Interviewer: What is the target, and where does the binder sit?

Designer: It is an MDMPI C-terminal domain-containing protein from Streptomyces. A nanobody is modelled against a mostly helical site, where aromatic side chains lie alongside an acidic stretch and a loop bearing arginines. All structures and binding effects here are computed, not measured.

Interviewer: The target sequence is: MHRYDAEAARGGTPSPIAPDFAVDGIDELLRGFHARSRSRLRSEEPRVLRVRAVDAGPDAVWTVRLSAEPPVTVRTAEGPAEAELSGPADRLYLALWNRTEVPRVTGDASLAALWRERAGI

The starting nanobody is: DVQLVESGGGLVQPGGSLRLSCAASESIFSLFPMAWYRQGPGEQRELVAVILSSGRTGYADSVKGRFTISRDNAKNMVYLLMSNLRPEDTAVYYCNRFGGGPWGQGTQVTVSS

Numbering runs sequentially along each chain, without an antibody scheme. The binder's G100, in CDR3, only grazes target R99. What does G100H do?

Designer: It is predicted to strengthen binding, and this mutant becomes the current lead. Histidine rests against target W97 and hydrogen-bonds to it, including to its backbone. The backbone of binder F98 also gains a bond to W97. These gains probably outweigh the bonds lost between binder S54 and target E28.

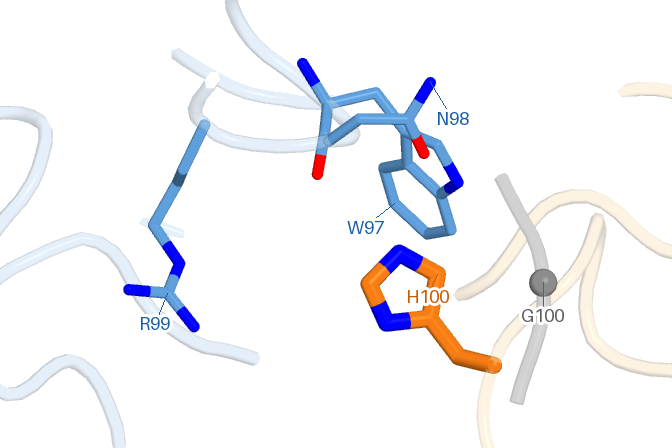
G100H beside target W97, N98 and R99, with the old residue gray, the new one orange and target residues blue. Throughout, dashed lines are the polar contacts of just the one model drawn; the discussion ignores those that don't recur across predictions.

Interviewer: In CDR1, binder I28 lies against target R38. How does I28R fare?

Designer: It is expected to hurt badly. The arginine still reaches target R38, but this brings like charges together, and repulsion is the likely cost. Binder F98 also loses its backbone bond to target W97.

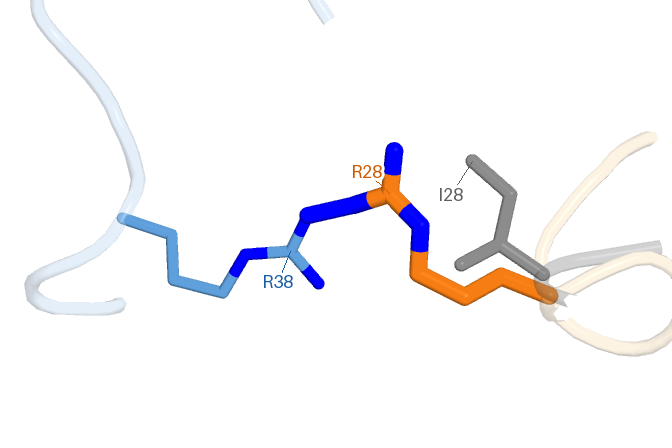
I28R near target R38, with the old binder overlaid on the new pose.

Interviewer: Besides making that bond, binder F98 in CDR3 nestles among target I17, Y93, L94 and W97. What about F98Y?

Designer: The calculation strongly disfavors it. Tyrosine keeps those neighbors, but the binder shifts, losing the backbone bond and CDR1 contacts with target F33 and R36. The added hydroxyl may fit poorly on this largely nonpolar patch.

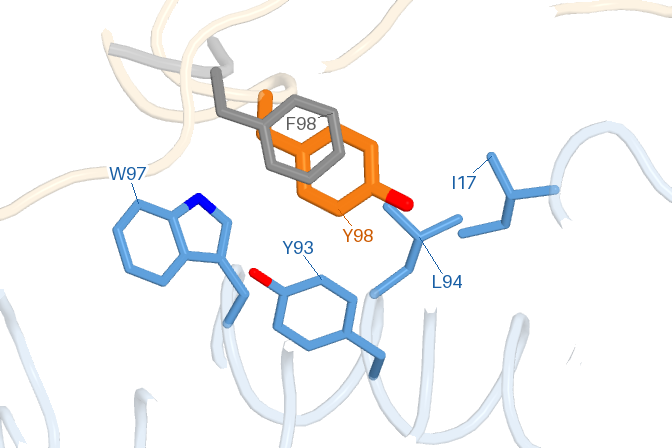
F98Y among target I17, Y93, L94 and W97.

Interviewer: Binder H100 touches target W97 and hydrogen-bonds to it. What happens with H100V?

Designer: Binding is predicted to weaken. Valine contacts target I121 instead, and the bonds from binder positions 98 and 100 to W97 disappear. Nonpolar contact apparently cannot replace them.

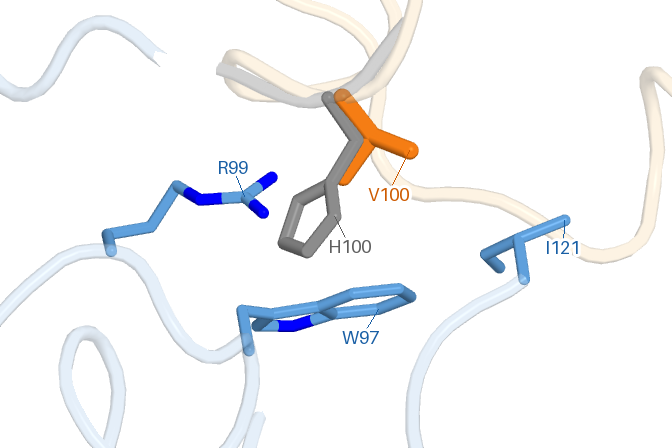
H100V with target W97, R99 and I121, the old binder overlaid on the new pose.

Interviewer: In CDR2, binder L52 sits against target F21, D24, G25 and E28. What is the prediction for L52H?

Designer: It is predicted to be severely damaging. The mutant cannot be placed reliably on the target, so its contacts are unknown. A rigid, polar ring may be a poor substitute for leucine against this helix.

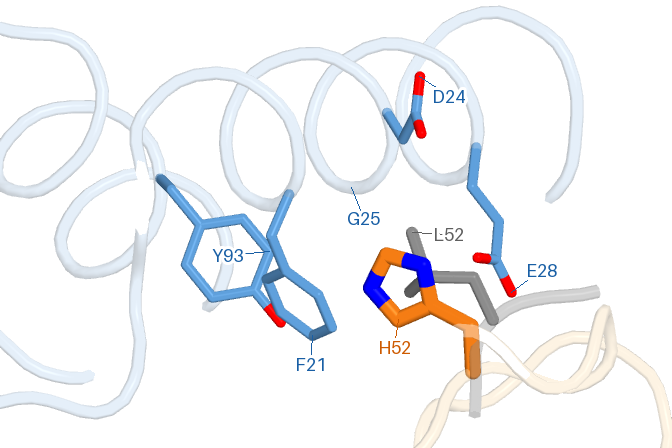
L52H with target F21, D24, G25, E28 and Y93.

Interviewer: Back at binder H100, the hydrogen-bonding partner of target W97, what does H100Y do?

Designer: It is predicted to diminish binding. Tyrosine lies against target W97, R99 and I121 but lacks histidine's hydrogen bonds, and some CDR1 and CDR2 packing goes too. Together with valine, this suggests that histidine's well-placed polar atoms matter more than bulk.

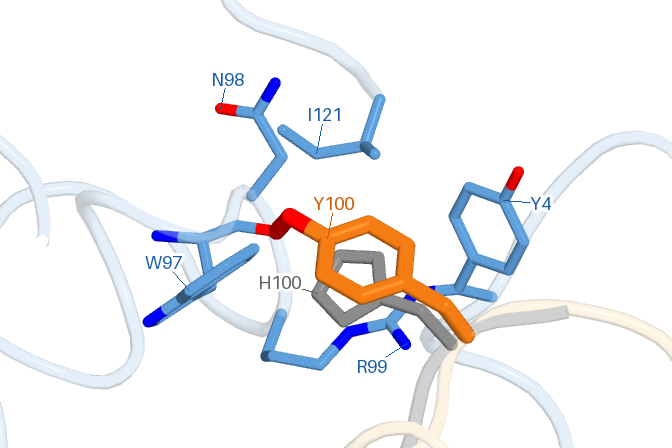
H100Y near target W97, R99 and I121, with the old binder overlaid on the new pose.

Interviewer: Binder Y59, in CDR2, just brushes target P16. And Y59R?

Designer: That substitution is disfavored by the calculation. Arginine makes equally little contact with P16, while CDR1 loses its packing against target F33 and R36. The local contacts do not explain the result.

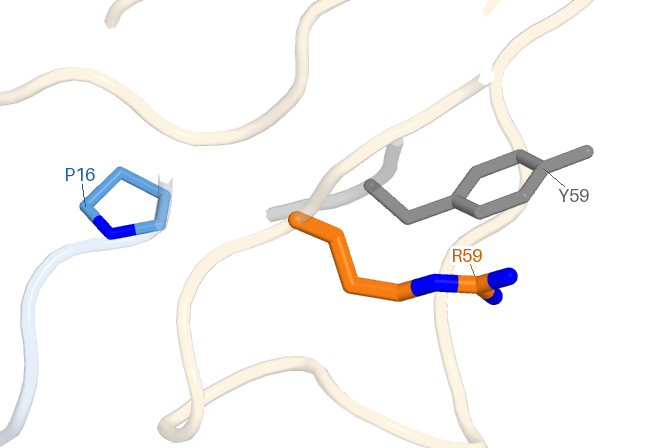
Y59R beside target P16.

Interviewer: Binder V50, also in CDR2, rests on target F21. How does V50Y compare?

Designer: It is predicted to weaken binding greatly, and no dependable bound arrangement emerges. One plausible reading is that the space beside target F21 is too tight for tyrosine.

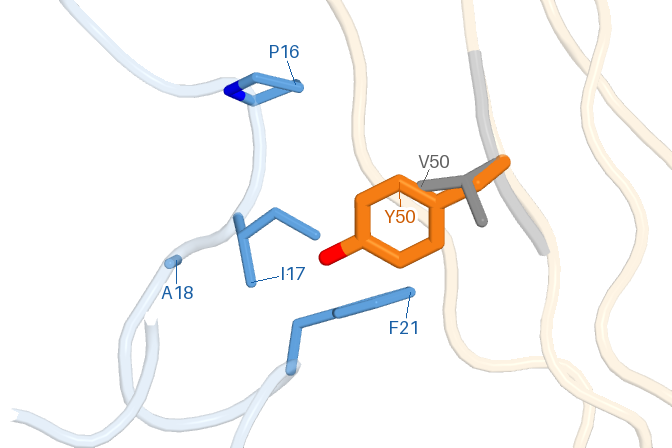
V50Y overlaid on the earlier pose, with target P16, I17, A18 and F21.

Interviewer: In CDR1, binder L31 leans on target R36. What follows from L31R?

Designer: It is expected to hurt considerably. Packing gives way to a positive charge close to target R36, and binder I28, L52 and R56 each lose some contact. As with I28R, the target's arginine-bearing loop probably repels the new side chain.

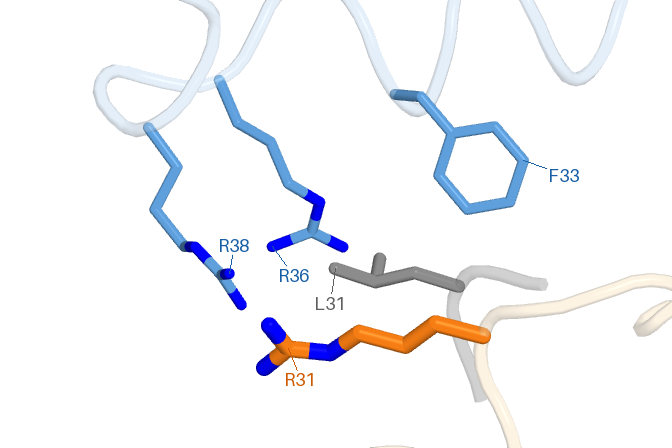
L31R with target F33, R36 and R38.

Interviewer: What about L52I, where the binder's leucine meets target F21, D24, G25 and E28?

Designer: The calculation disfavors it heavily. Isoleucine keeps target F21 and D24 but loses G25 and E28, and binder F98 loses its backbone bond. Isoleucine matches leucine in size but branches nearer the backbone, so this result and L52H both suggest a need for leucine's shape.

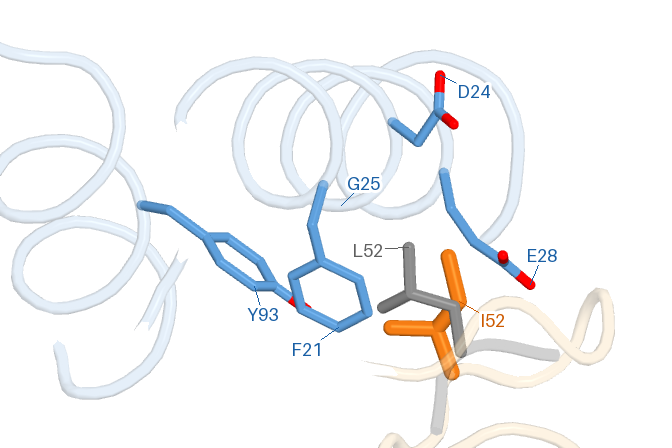
L52I with target F21, D24, G25, E28 and Y93.

Interviewer: Binder F32, in CDR1, contacts target F33, W97 and I121. What does F32Y do?

Designer: It is predicted to be damaging. Tyrosine keeps the same partners, and binder S54 regains its bonds to target E28, although binder R56 loses packing against target D24. The contacts give no clear explanation; perhaps a larger, more polar ring suits this hydrophobic cluster less well.

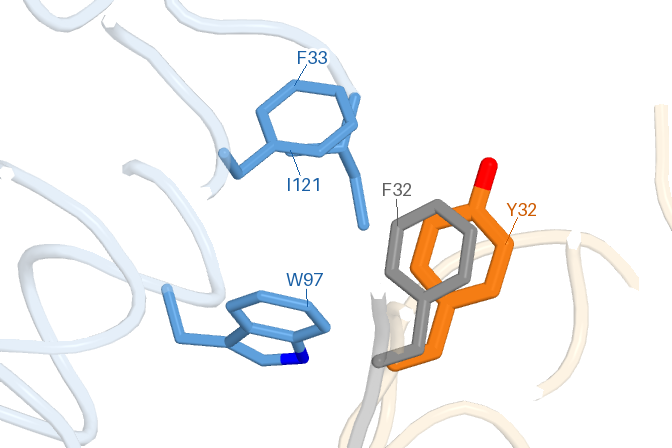
F32Y among target F33, W97 and I121.

Interviewer: Binder F98 touches target I17, Y93, L94 and W97, with a backbone bond to the tryptophan. How does F98I fare?

Designer: It is predicted to diminish binding sharply. Isoleucine keeps target Y93, L94 and W97 but loses I17 and that bond, and binder H100 no longer packs against W97. New contacts, including a backbone bond from binder G99 to target N98, apparently fail to compensate. Given F98Y as well, the patch seems to prefer an aromatic ring without a polar tip.

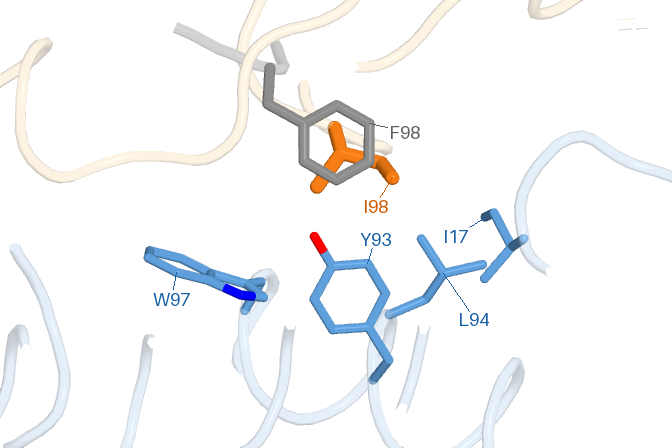
F98I among target I17, Y93, L94 and W97.

Interviewer: And V50R, replacing the binder valine that meets target F21?

Designer: This is expected to hurt a great deal. There is no trustworthy placement from which to read contacts. Arginine and tyrosine differ in chemistry but are both much larger than valine, so crowding could explain both results.

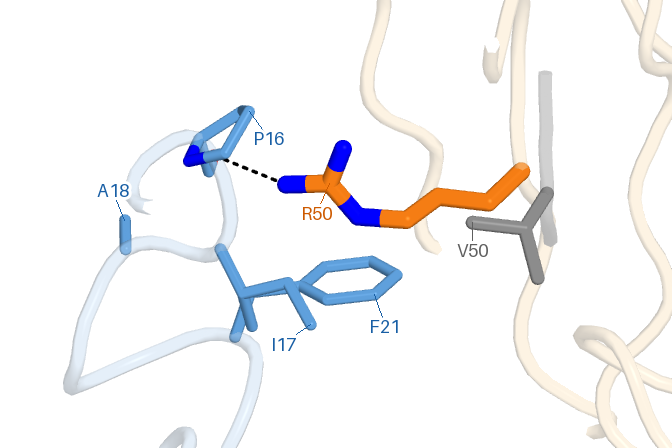
V50R with target P16, I17, A18 and F21.

Interviewer: Returning to binder F32 and its target partners F33, W97 and I121, what does F32L do?

Designer: It is predicted to boost binding, so the current lead now carries F32L+G100H. Leucine keeps those partners. Binder L31 gains contact with target G32 and F33, and framework Q44 hydrogen-bonds to target R10, although binder I28 leaves target R38. A smaller nonpolar side chain may let CDR1 settle more closely, which also fits the tyrosine result.

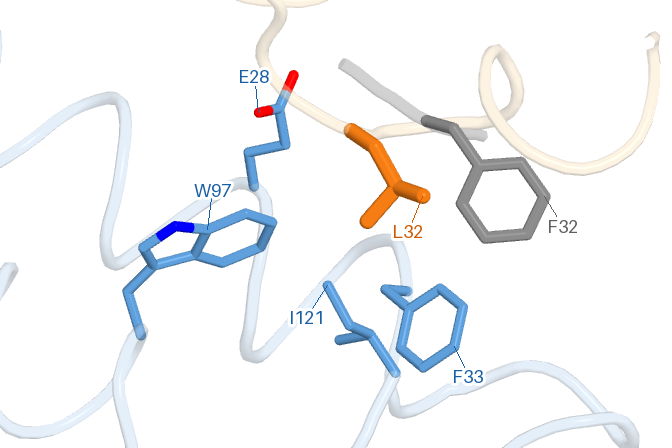
F32L with target E28, F33, W97 and I121.

Interviewer: Binder P102, in CDR3, has no consistent contact with the target. What about P102H?

Designer: The substitution is predicted to be highly damaging. Histidine finds no stable partner either, and the binder moves. Its R97 gains a bond to the backbone of target I121, but its L31 loses target G32, F33 and R36. Proline may help hold CDR3 in a shape that seats the rest of the binder.

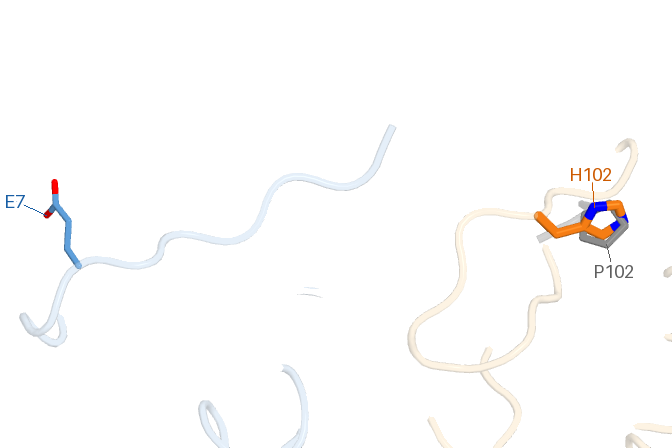
P102H with target E7.

Interviewer: Binder G101, next door, also lacks a regular target partner. What happens with G101K?

Designer: Binding is predicted to weaken drastically. Lysine makes no lasting contact, and the binder shifts. Its I28 and S54 recover contacts, but its L31 again loses target G32, F33 and R36. The loop may depend on glycine's small size or backbone freedom.

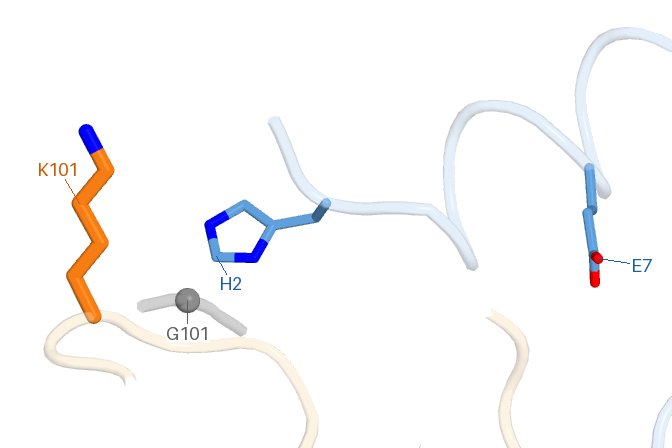
G101K with target H2 and E7.

Interviewer: In CDR2, binder T57 only skims target F21. How does T57M compare?

Designer: It is predicted to be tolerated, with essentially no change, and the current lead keeps threonine. Methionine hardly reaches F21 either, which may explain the indifference, although the binder shifts and its Q44 loses the bond to target R10.

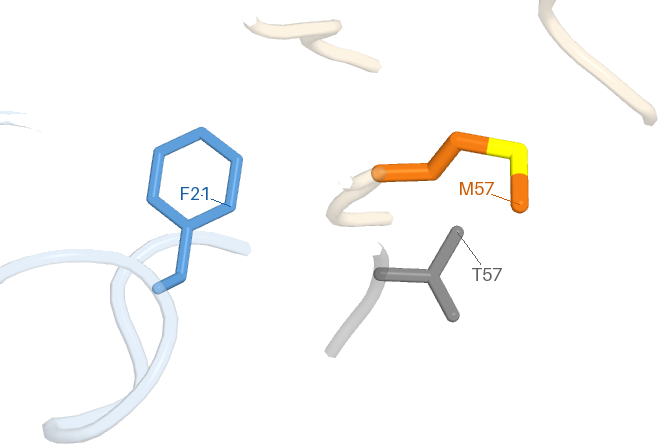
T57M beside target F21.

Interviewer: Which design comes out best overall?

Designer: F32L+G100H, which is predicted to strengthen binding greatly over the starting nanobody and has a confidently modelled interface. Its sequence is: DVQLVESGGGLVQPGGSLRLSCAASESIFSLLPMAWYRQGPGEQRELVAVILSSGRTGYADSVKGRFTISRDNAKNMVYLLMSNLRPEDTAVYYCNRFGHGPWGQGTQVTVSS

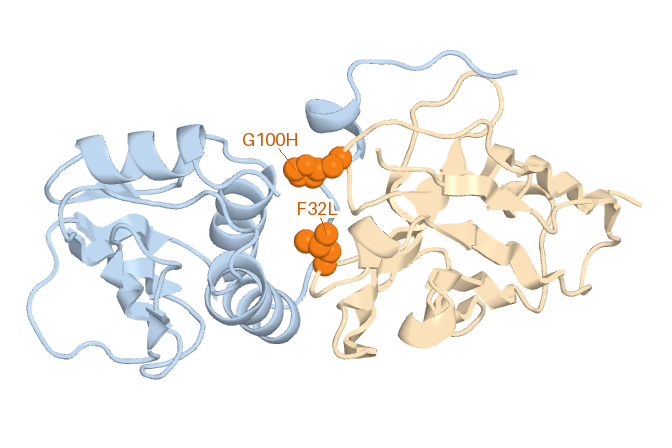
The whole final complex, with the target pale blue, the binder pale orange and the F32L+G100H side chains as orange spheres.

Interviewer: What does this target want from a binder?

Designer: The predictions favor a close fit around target W97. That means phenylalanine at binder position 98, also covering target Y93 and L94; leucine at 32, also meeting target F33 and I121; and histidine at 100, which in the final model hydrogen-bonds to target W97 and N98. Against target F21, they favor a compact valine at binder position 50 and leucine's particular shape at 52. Binder L31 supplies nonpolar packing against target G32, F33 and R36.

The modelled interface also pairs binder S53 with target E28 through hydrogen bonds, and binder R56 with target D20 and D24 through salt bridges, though no substitution tests either position.

On the binder, the predictions argue against positive charge at 28 or 31, tyrosine's hydroxyl at 32 or 98, and bulk at 50. They also favor keeping Y59, G101 and P102, where substitutions are expected to hurt even though these residues make little or no direct contact with the target.